Side-chain choices in a minibinder for the flagellar chaperone FliS

This site on the flagellar secretion chaperone FliS poses a problem of mixed chemistry. Its helices expose leucine, methionine, isoleucine and phenylalanine alongside arginines and glutamates, so a binder has to cover a greasy surface while accommodating charges of both signs.

The target sequence is: MQYNTAHAAYSQNAVGGIESPTKLIEMLYEGVLRFIFRARKAMQDNDVEKKVYFINRTNAIFIELLNSLDYNQGSVAHYLSGLYTRQIQLLSMANINNDEQSLNEVVSVTKQLLEAWKETTGAGQADVAG

The starting minibinder, 82 residues long, is: MEELKKELIELLEAIKKAVAEGDNKKAGELTNEAKEKAKDNEIFNKRALRVHNMLILYAVRGMFEPDDVDEEVDEFIKILKQ

Backbone model:
Amino acid sequence: MQYNTAHAAYSQNAVGGIESPTKLIEMLYEGVLRFIFRARKAMQDNDVEKKVYFINRTNAIFIELLNSLDYNQGSVAHYLSGLYTRQIQLLSMANINNDEQSLNEVVSVTKQLLEAWKETTGAGQADVAG
Amino acid sequence: MEELKKELIELLEAIKKAVAEGDNKKAGELTNEAKEKAKDNEIFNKRALRVHNMLILYAVRGMFEPDDVDEEVDEFIKILKQ
Repeated sequence: MQYNTAHAAYSQNAVGGIESPTKLIEMLYEGVLRFIFRARKAMQDNDVEKKVYFINRTNAIFIELLNSLDYNQGSVAHYLSGLYTRQIQLLSMANINNDEQSLNEVVSVTKQLLEAWKETTGAGQADVAG
Repeated sequence: MEELKKELIELLEAIKKAVAEGDNKKAGELTNEAKEKAKDNEIFNKRALRVHNMLILYAVRGMFEPDDVDEEVDEFIKILKQ
């Protein structure tokens, strides 16, 4: 029997289906922080190749976040679109000018996004008796 | 507990090998095994789910690279060796 059933089962059982979509977004924000840390290190070491590499990786995350927005959700998606676009601009400034302050701003915004994301996704759980 | 940790480390090392070989189907199968073995330990379960999600980001979404999967796997291995 020459079915591609094993291939289809692999996609469903192994890599299909996100078990926690909110955890996936959380991991994207964590990825931004991780890549910025490495970009900063590369800047301090005058390693232009690694700096550009990790800034590009960070940009790719923000582009994925932009592409994931549902603009039918009203003003929140438009606000986040502007916010993510600003982070990409800051990353460009950091890259061109070796500007750690622009990286610090991206880190600060990303930490706030991560914290707000955790609060929002946790808000639907049952409250503890109090 | 020591036997569970040993089994998980073996699975995690195999996941890294499968990713390095480009065998994303095998990596997914091994990740499912790790999730099942880890599911009753809160800390190990969280780490197994992170490896699963990173594999999806790499293999399905094209967001990340094999090295990113390796980093997530290595963090889990570090916890298991504590």

All the structures and binding effects here come from computation, and none has been measured. Each mutant is built on and compared with the reference, meaning the best design so far, initially the starting sequence. Target residues are always marked as FliS or target; all others belong to the binder.

Relative to the reference, R61→S/F64→W is predicted to make a poorer binder. R61 in helix 3 forms a salt bridge with FliS E64, and F64, in the following loop, rests against FliS L28, F35 and I61. Serine gives up the charge, and tryptophan may be too bulky for that patch. The mutant cannot be placed reliably on the target, so both explanations are inferences.

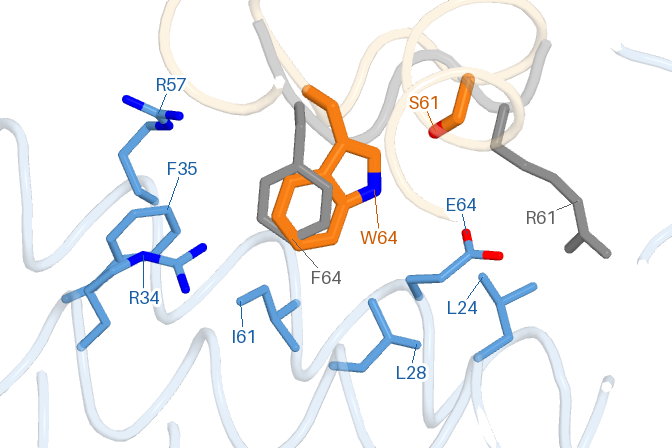
R61→S/F64→W laid onto the reference pose, with old side chains gray, new ones orange, and FliS residues, including L28, F35, I61 and E64, blue. The close-ups each come from a single predicted structure, whose polar contacts are dashed; the text counts only contacts that most of the models share.

The N32→Q/M54→F/M63→V form is expected to grip FliS about as tightly as the reference, and is not kept. N32 in helix 2 only grazes target N13, M54 in helix 3 lies on target M27, and loop residue M63 covers target I61 and E64. Each replacement preserves polar or hydrophobic character, but with no dependable structure, it is unclear whether all are tolerated or their effects cancel.

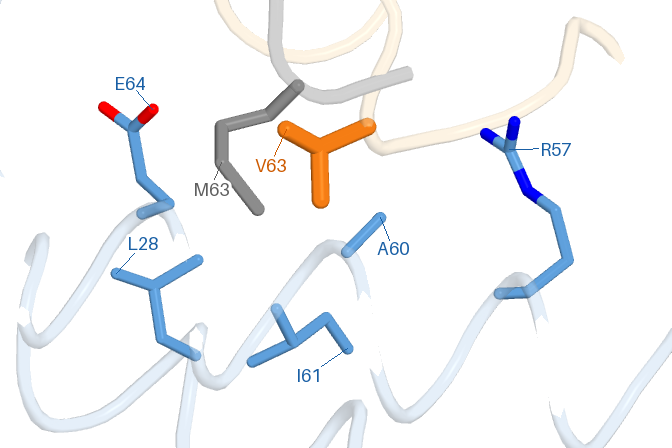
M63→V beside FliS L28, R57, A60, I61 and E64.

The model suggests that G28→W/L55→W/F64→V leaves affinity lower than before. G28 in helix 2 just brushes FliS Y10, and L55 in helix 3 has no steady partner. The new contacts are uncertain, but the tryptophans may crowd their surroundings, and valine may be too short for the hydrophobic patch that F64 covers.

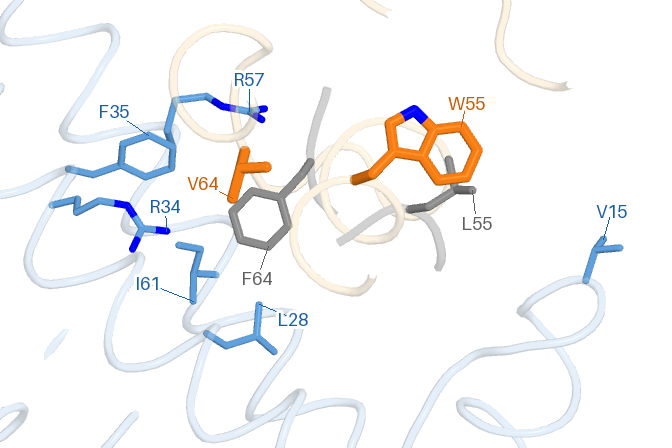
L55→W and F64→V with FliS V15, L28, F35 and I61.

R50→M/I56→M, both in helix 3, gives a poorer predicted binder. In the reference, R50 lies along FliS M27 and pairs with FliS E30, while I56 touches FliS I18. Methionine can imitate arginine's hydrocarbon stem but not its charge. A lost salt bridge is therefore plausible, although no reliable pose confirms it and I56→M may contribute.

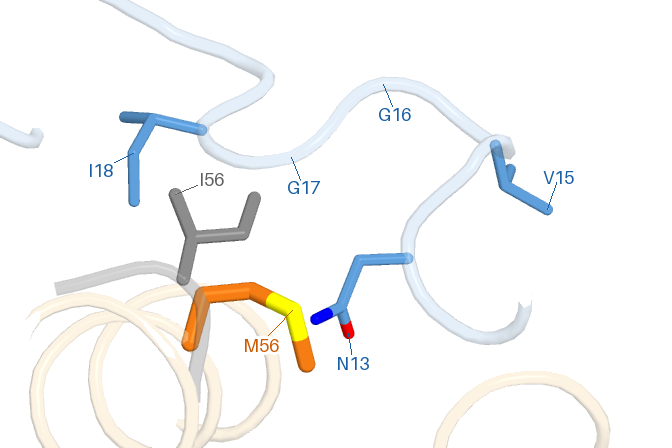
I56→M near FliS V15, G16, G17 and I18.

The K25→D/R61→I mutant is computed to hold the target less tightly. K25 in helix 2 has a backbone hydrogen bond with FliS Y10, and R61 pairs with FliS E64. The mutant's placement is unresolved, but isoleucine, like serine earlier, offers that carboxylate no positive partner.

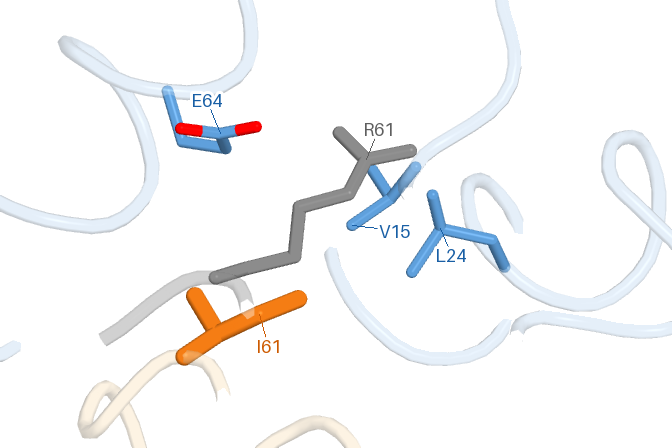
R61→I with FliS V15, L24 and E64.

Modelled affinity drops with N53→Y/L55→F/M63→W. N53 in helix 3 sits against target M27 and M63 against target I61 and E64, while L55 makes no lasting contact. Large rings may not fit where the surfaces already meet, though there is no trustworthy pose in which to locate a clash.

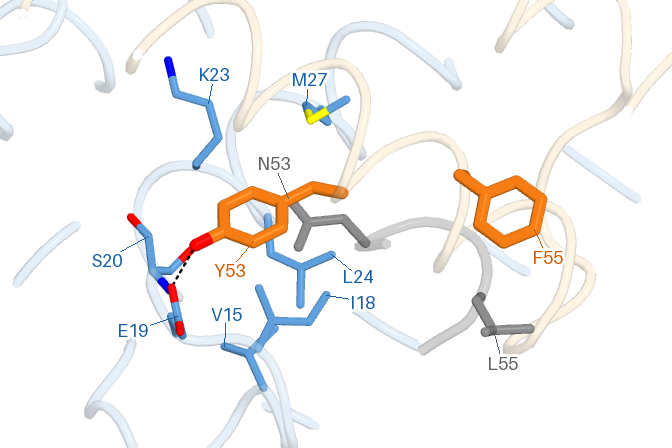
N53→Y and L55→F near FliS I18, K23, L24 and M27.

Compared with the reference, H52→L/E71→R is predicted to bind worse. H52 in helix 3 hydrogen-bonds to the backbone of FliS G17, and E71 in helix 4 forms salt bridges with FliS R34 and R38. The new geometry is uncertain, but leucine's side chain cannot hydrogen-bond, and an arginine facing other arginines would probably be repelled.

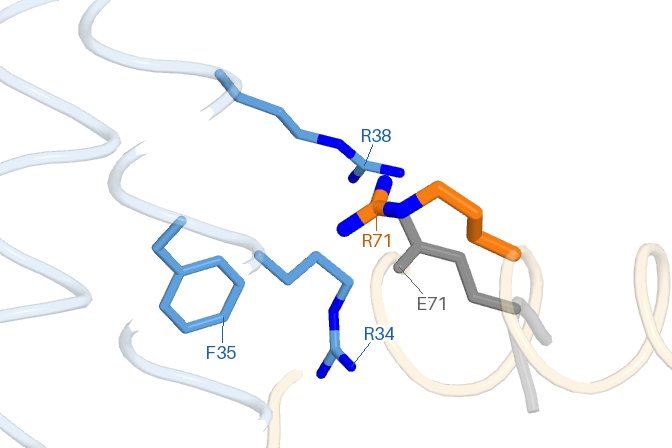
E71→R laid onto the reference pose, beside FliS R34, F35 and R38.

The K35→N/E65→Y form has a looser predicted grip. K35 in helix 2 pairs with target E19. E65, in the loop, hydrogen-bonds to target Y53 and lies against target R57, forming a salt bridge with it. Both replacements remove a paired charge, a reasonable explanation even though the mutant settles into no clear pose.

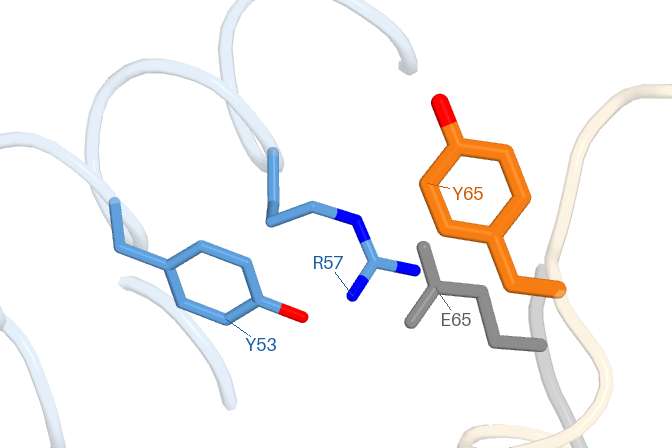
E65→Y with FliS Y53 and R57.

The calculation puts affinity lower for K25→Q/L57→Y/F64→M. In the reference, K25 bonds to FliS Y10, L57 in helix 3 nestles against FliS L24 and L28, and F64 covers the adjoining patch. Tyrosine may push a hydroxyl among the leucines, and methionine lacks phenylalanine's flat face, but the mutant's contacts cannot be read with confidence.

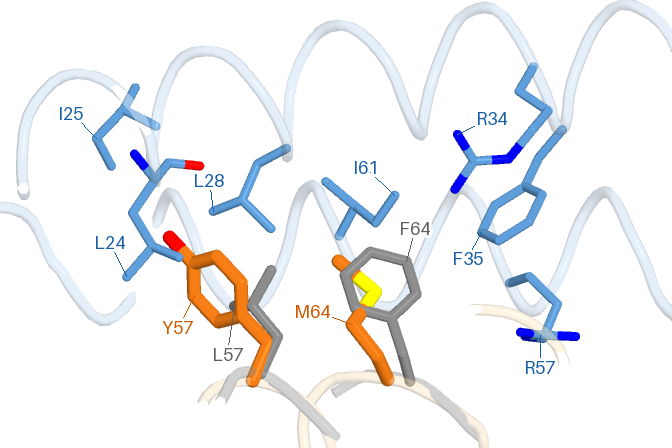
L57→Y and F64→M laid onto the reference pose, among FliS L24, L28, F35 and I61.

K25→I/V60→F makes a roughly equivalent binder in the prediction, so the reference stays. Position 25 loses its backbone hydrogen bond with target Y10, and position 60 in helix 3 loses a glancing touch on target V15. Meanwhile G62 gains a backbone hydrogen bond with target R57. Either that compensates, or the lost contacts matter little.

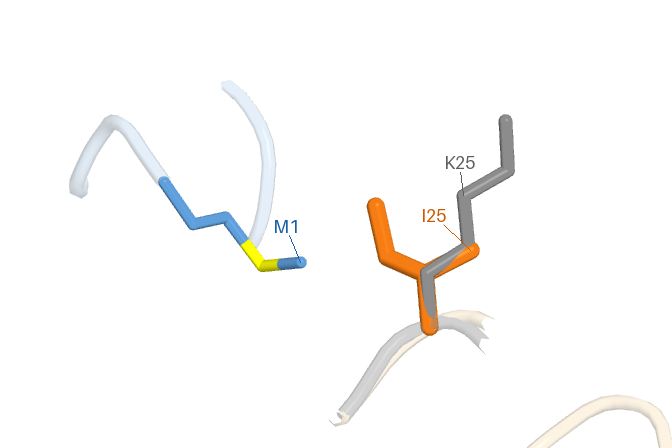
K25→I with FliS M1, the old binder laid onto the new pose.

The N24→H/K25→Q/L49→K form is expected to hold on about as tightly, and is also set aside. N24 and K25 in helix 2 sit by FliS Y10, and L49 in helix 3 leans on FliS E19. Lysine could in principle pair with that glutamate, but no convincing pose emerges to show it.

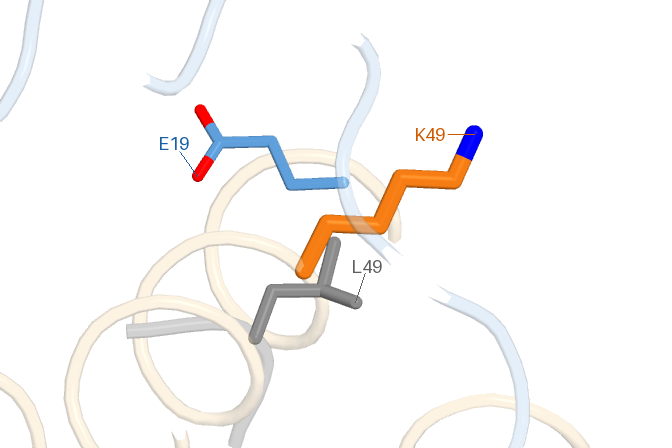
L49→K beside FliS E19.

The model suggests that M63→V/E71→W leaves affinity far higher than before, and this mutant becomes the reference. Where methionine touches FliS I61 and E64, V63 sits against FliS L28 and I61 and makes a backbone hydrogen bond with FliS R57. W71 lies on FliS R34, giving up the glutamate's salt bridges. Elsewhere, L49 and H52 lose their contacts, and R50 comes near the like charge of FliS K23. A compact valine may seat the loop better, but the replacements arrive together, and M63→V brings no net gain in its earlier combination with N32→Q/M54→F.

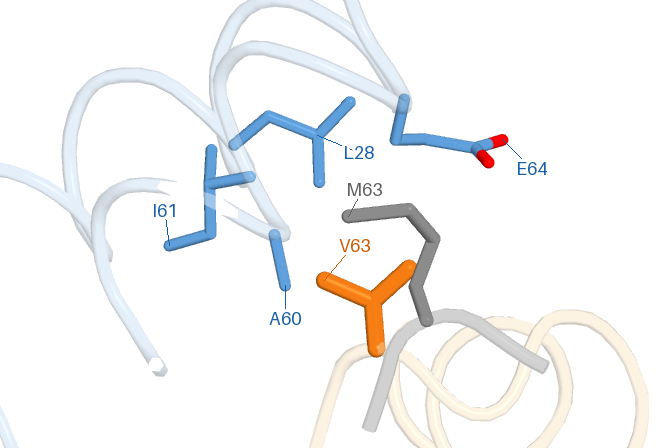
M63→V among FliS L28, A60, I61 and E64.

Against this new reference, R50→K/V63→A/D68→A is a far poorer predicted binder. R50 pairs with target E30, V63 contacts target L28 and I61, and D68 in helix 4 forms salt bridges with target R34 and R57. Lysine keeps the charge with less reach, while the alanines remove hydrophobic bulk and an acid. Any of these could matter, and the mutant has no reliable structure to consult.

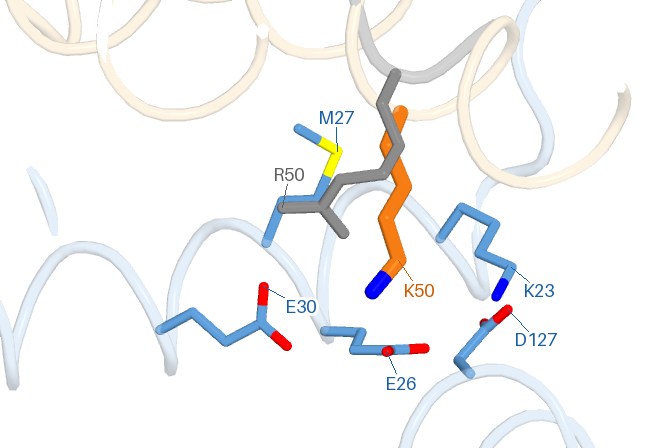
R50→K near FliS K23, E26, M27 and E30.

The N32→I/H52→N/M54→I form is computed to grip far less tightly. Positions 32 and 52 have no steady contacts in the reference; now I32 grazes FliS N13, and N52 grazes FliS Y10 and I18. I54 still meets FliS M27, but the binder shifts on the target. Branching near the backbone at 54 might disturb the seating of helix 3, though the contacts alone do not explain so large a loss.

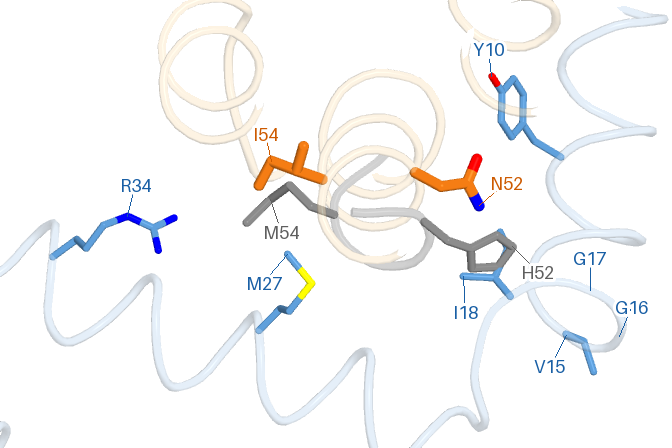
H52→N and M54→I with FliS Y10, I18 and M27.

Predicted affinity falls sharply with K25→R/A27→L/E29→N. None of these helix 2 positions holds a steady target contact before or after, so the interface offers no explanation. An effect on the binder's own fold is possible.

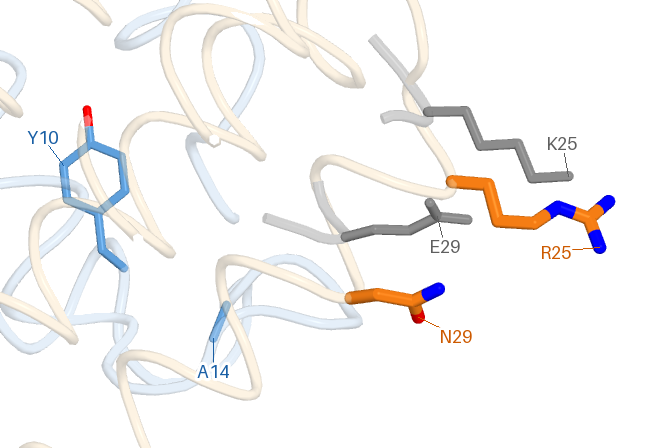
K25→R and E29→N with FliS Y10 and A14.

Relative to the reference, K25→D/N32→Q/E42→K is modelled as a poorer binder. Positions 25 and 32 stay out of steady contact, K42 in helix 3 picks up a faint touch on target V128, and R50 is no longer close to target K23. None of this accounts for the decline.

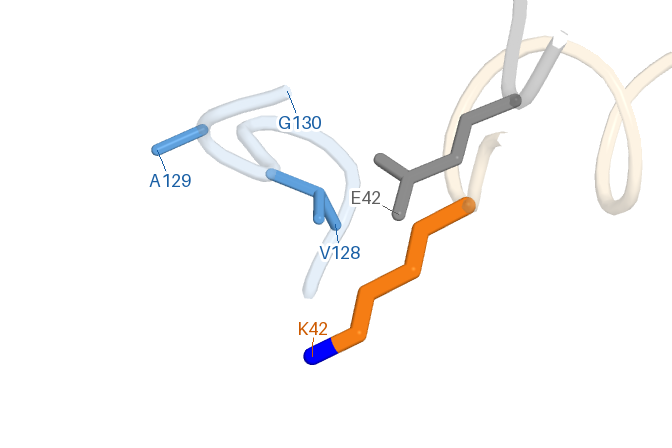
E42→K near FliS V128, A129 and G130.

The K35→E/L49→H/W71→E form is predicted to grip more tightly, and becomes the reference. Returning to glutamate at 71 trades tryptophan's contact with FliS R34 for salt bridges with FliS R34 and R38. Positions 35 and 49 have no steady partner before or after. I56 moves from FliS I18 to FliS E19, and D68 loses its bridge to FliS R34. Restored charge pairing at 71 is the most visible explanation, although it is not tested alone.

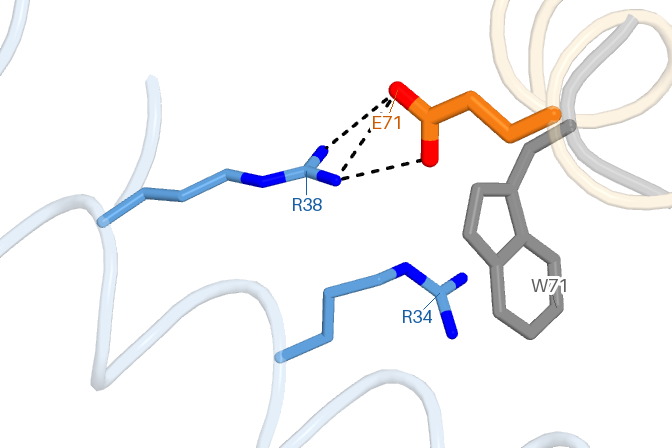
W71→E with FliS R34 and R38.

That mutant is the best design overall, with a confidently modelled interface and far better predicted binding than the start. It carries K35→E/L49→H/M63→V, and its sequence is: MEELKKELIELLEAIKKAVAEGDNKKAGELTNEAEEKAKDNEIFNKRAHRVHNMLILYAVRGVFEPDDVDEEVDEFIKILKQ

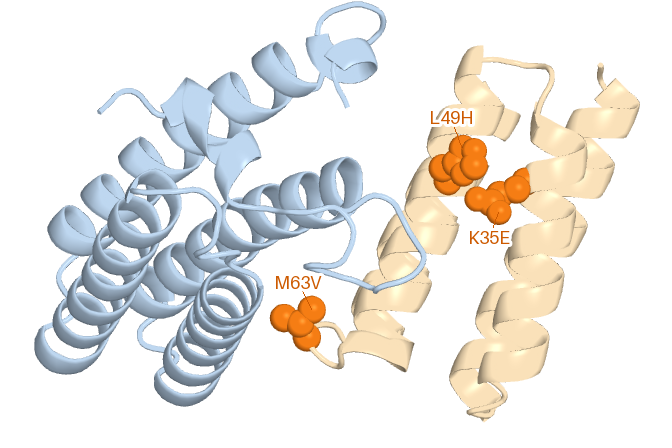
The final complex, with FliS pale blue, the binder pale orange, and the side chains of K35→E/L49→H/M63→V as orange spheres.

For this target, the predictions favor a hydrophobic center of closely fitted side chains on helix 3 and the following loop. M54 meets FliS M27, L57 meets FliS L24 and L28, and F64 covers FliS L28, G31, F35 and I61, with N53 on FliS L24 and I56 on FliS E19 alongside. At 63 they favor a compact valine, which ends up against FliS L28, A60, I61 and E64 and is the only replacement shared by both improved designs.

Around that center, they favor complementary charges: arginines at 50 and 61 for FliS E30 and E64, glutamate at 65 for FliS Y53 and R57, aspartate at 68 for FliS R57, and glutamate at 71 for FliS R34 and R38. They argue against removing or reversing these charges, replacing F64, or adding large rings at 53, 55, 57 and 63. Even positions with no target contact cannot be assumed free to change. Because every mutant combines several replacements, this overall pattern is better supported than the preference at any single position.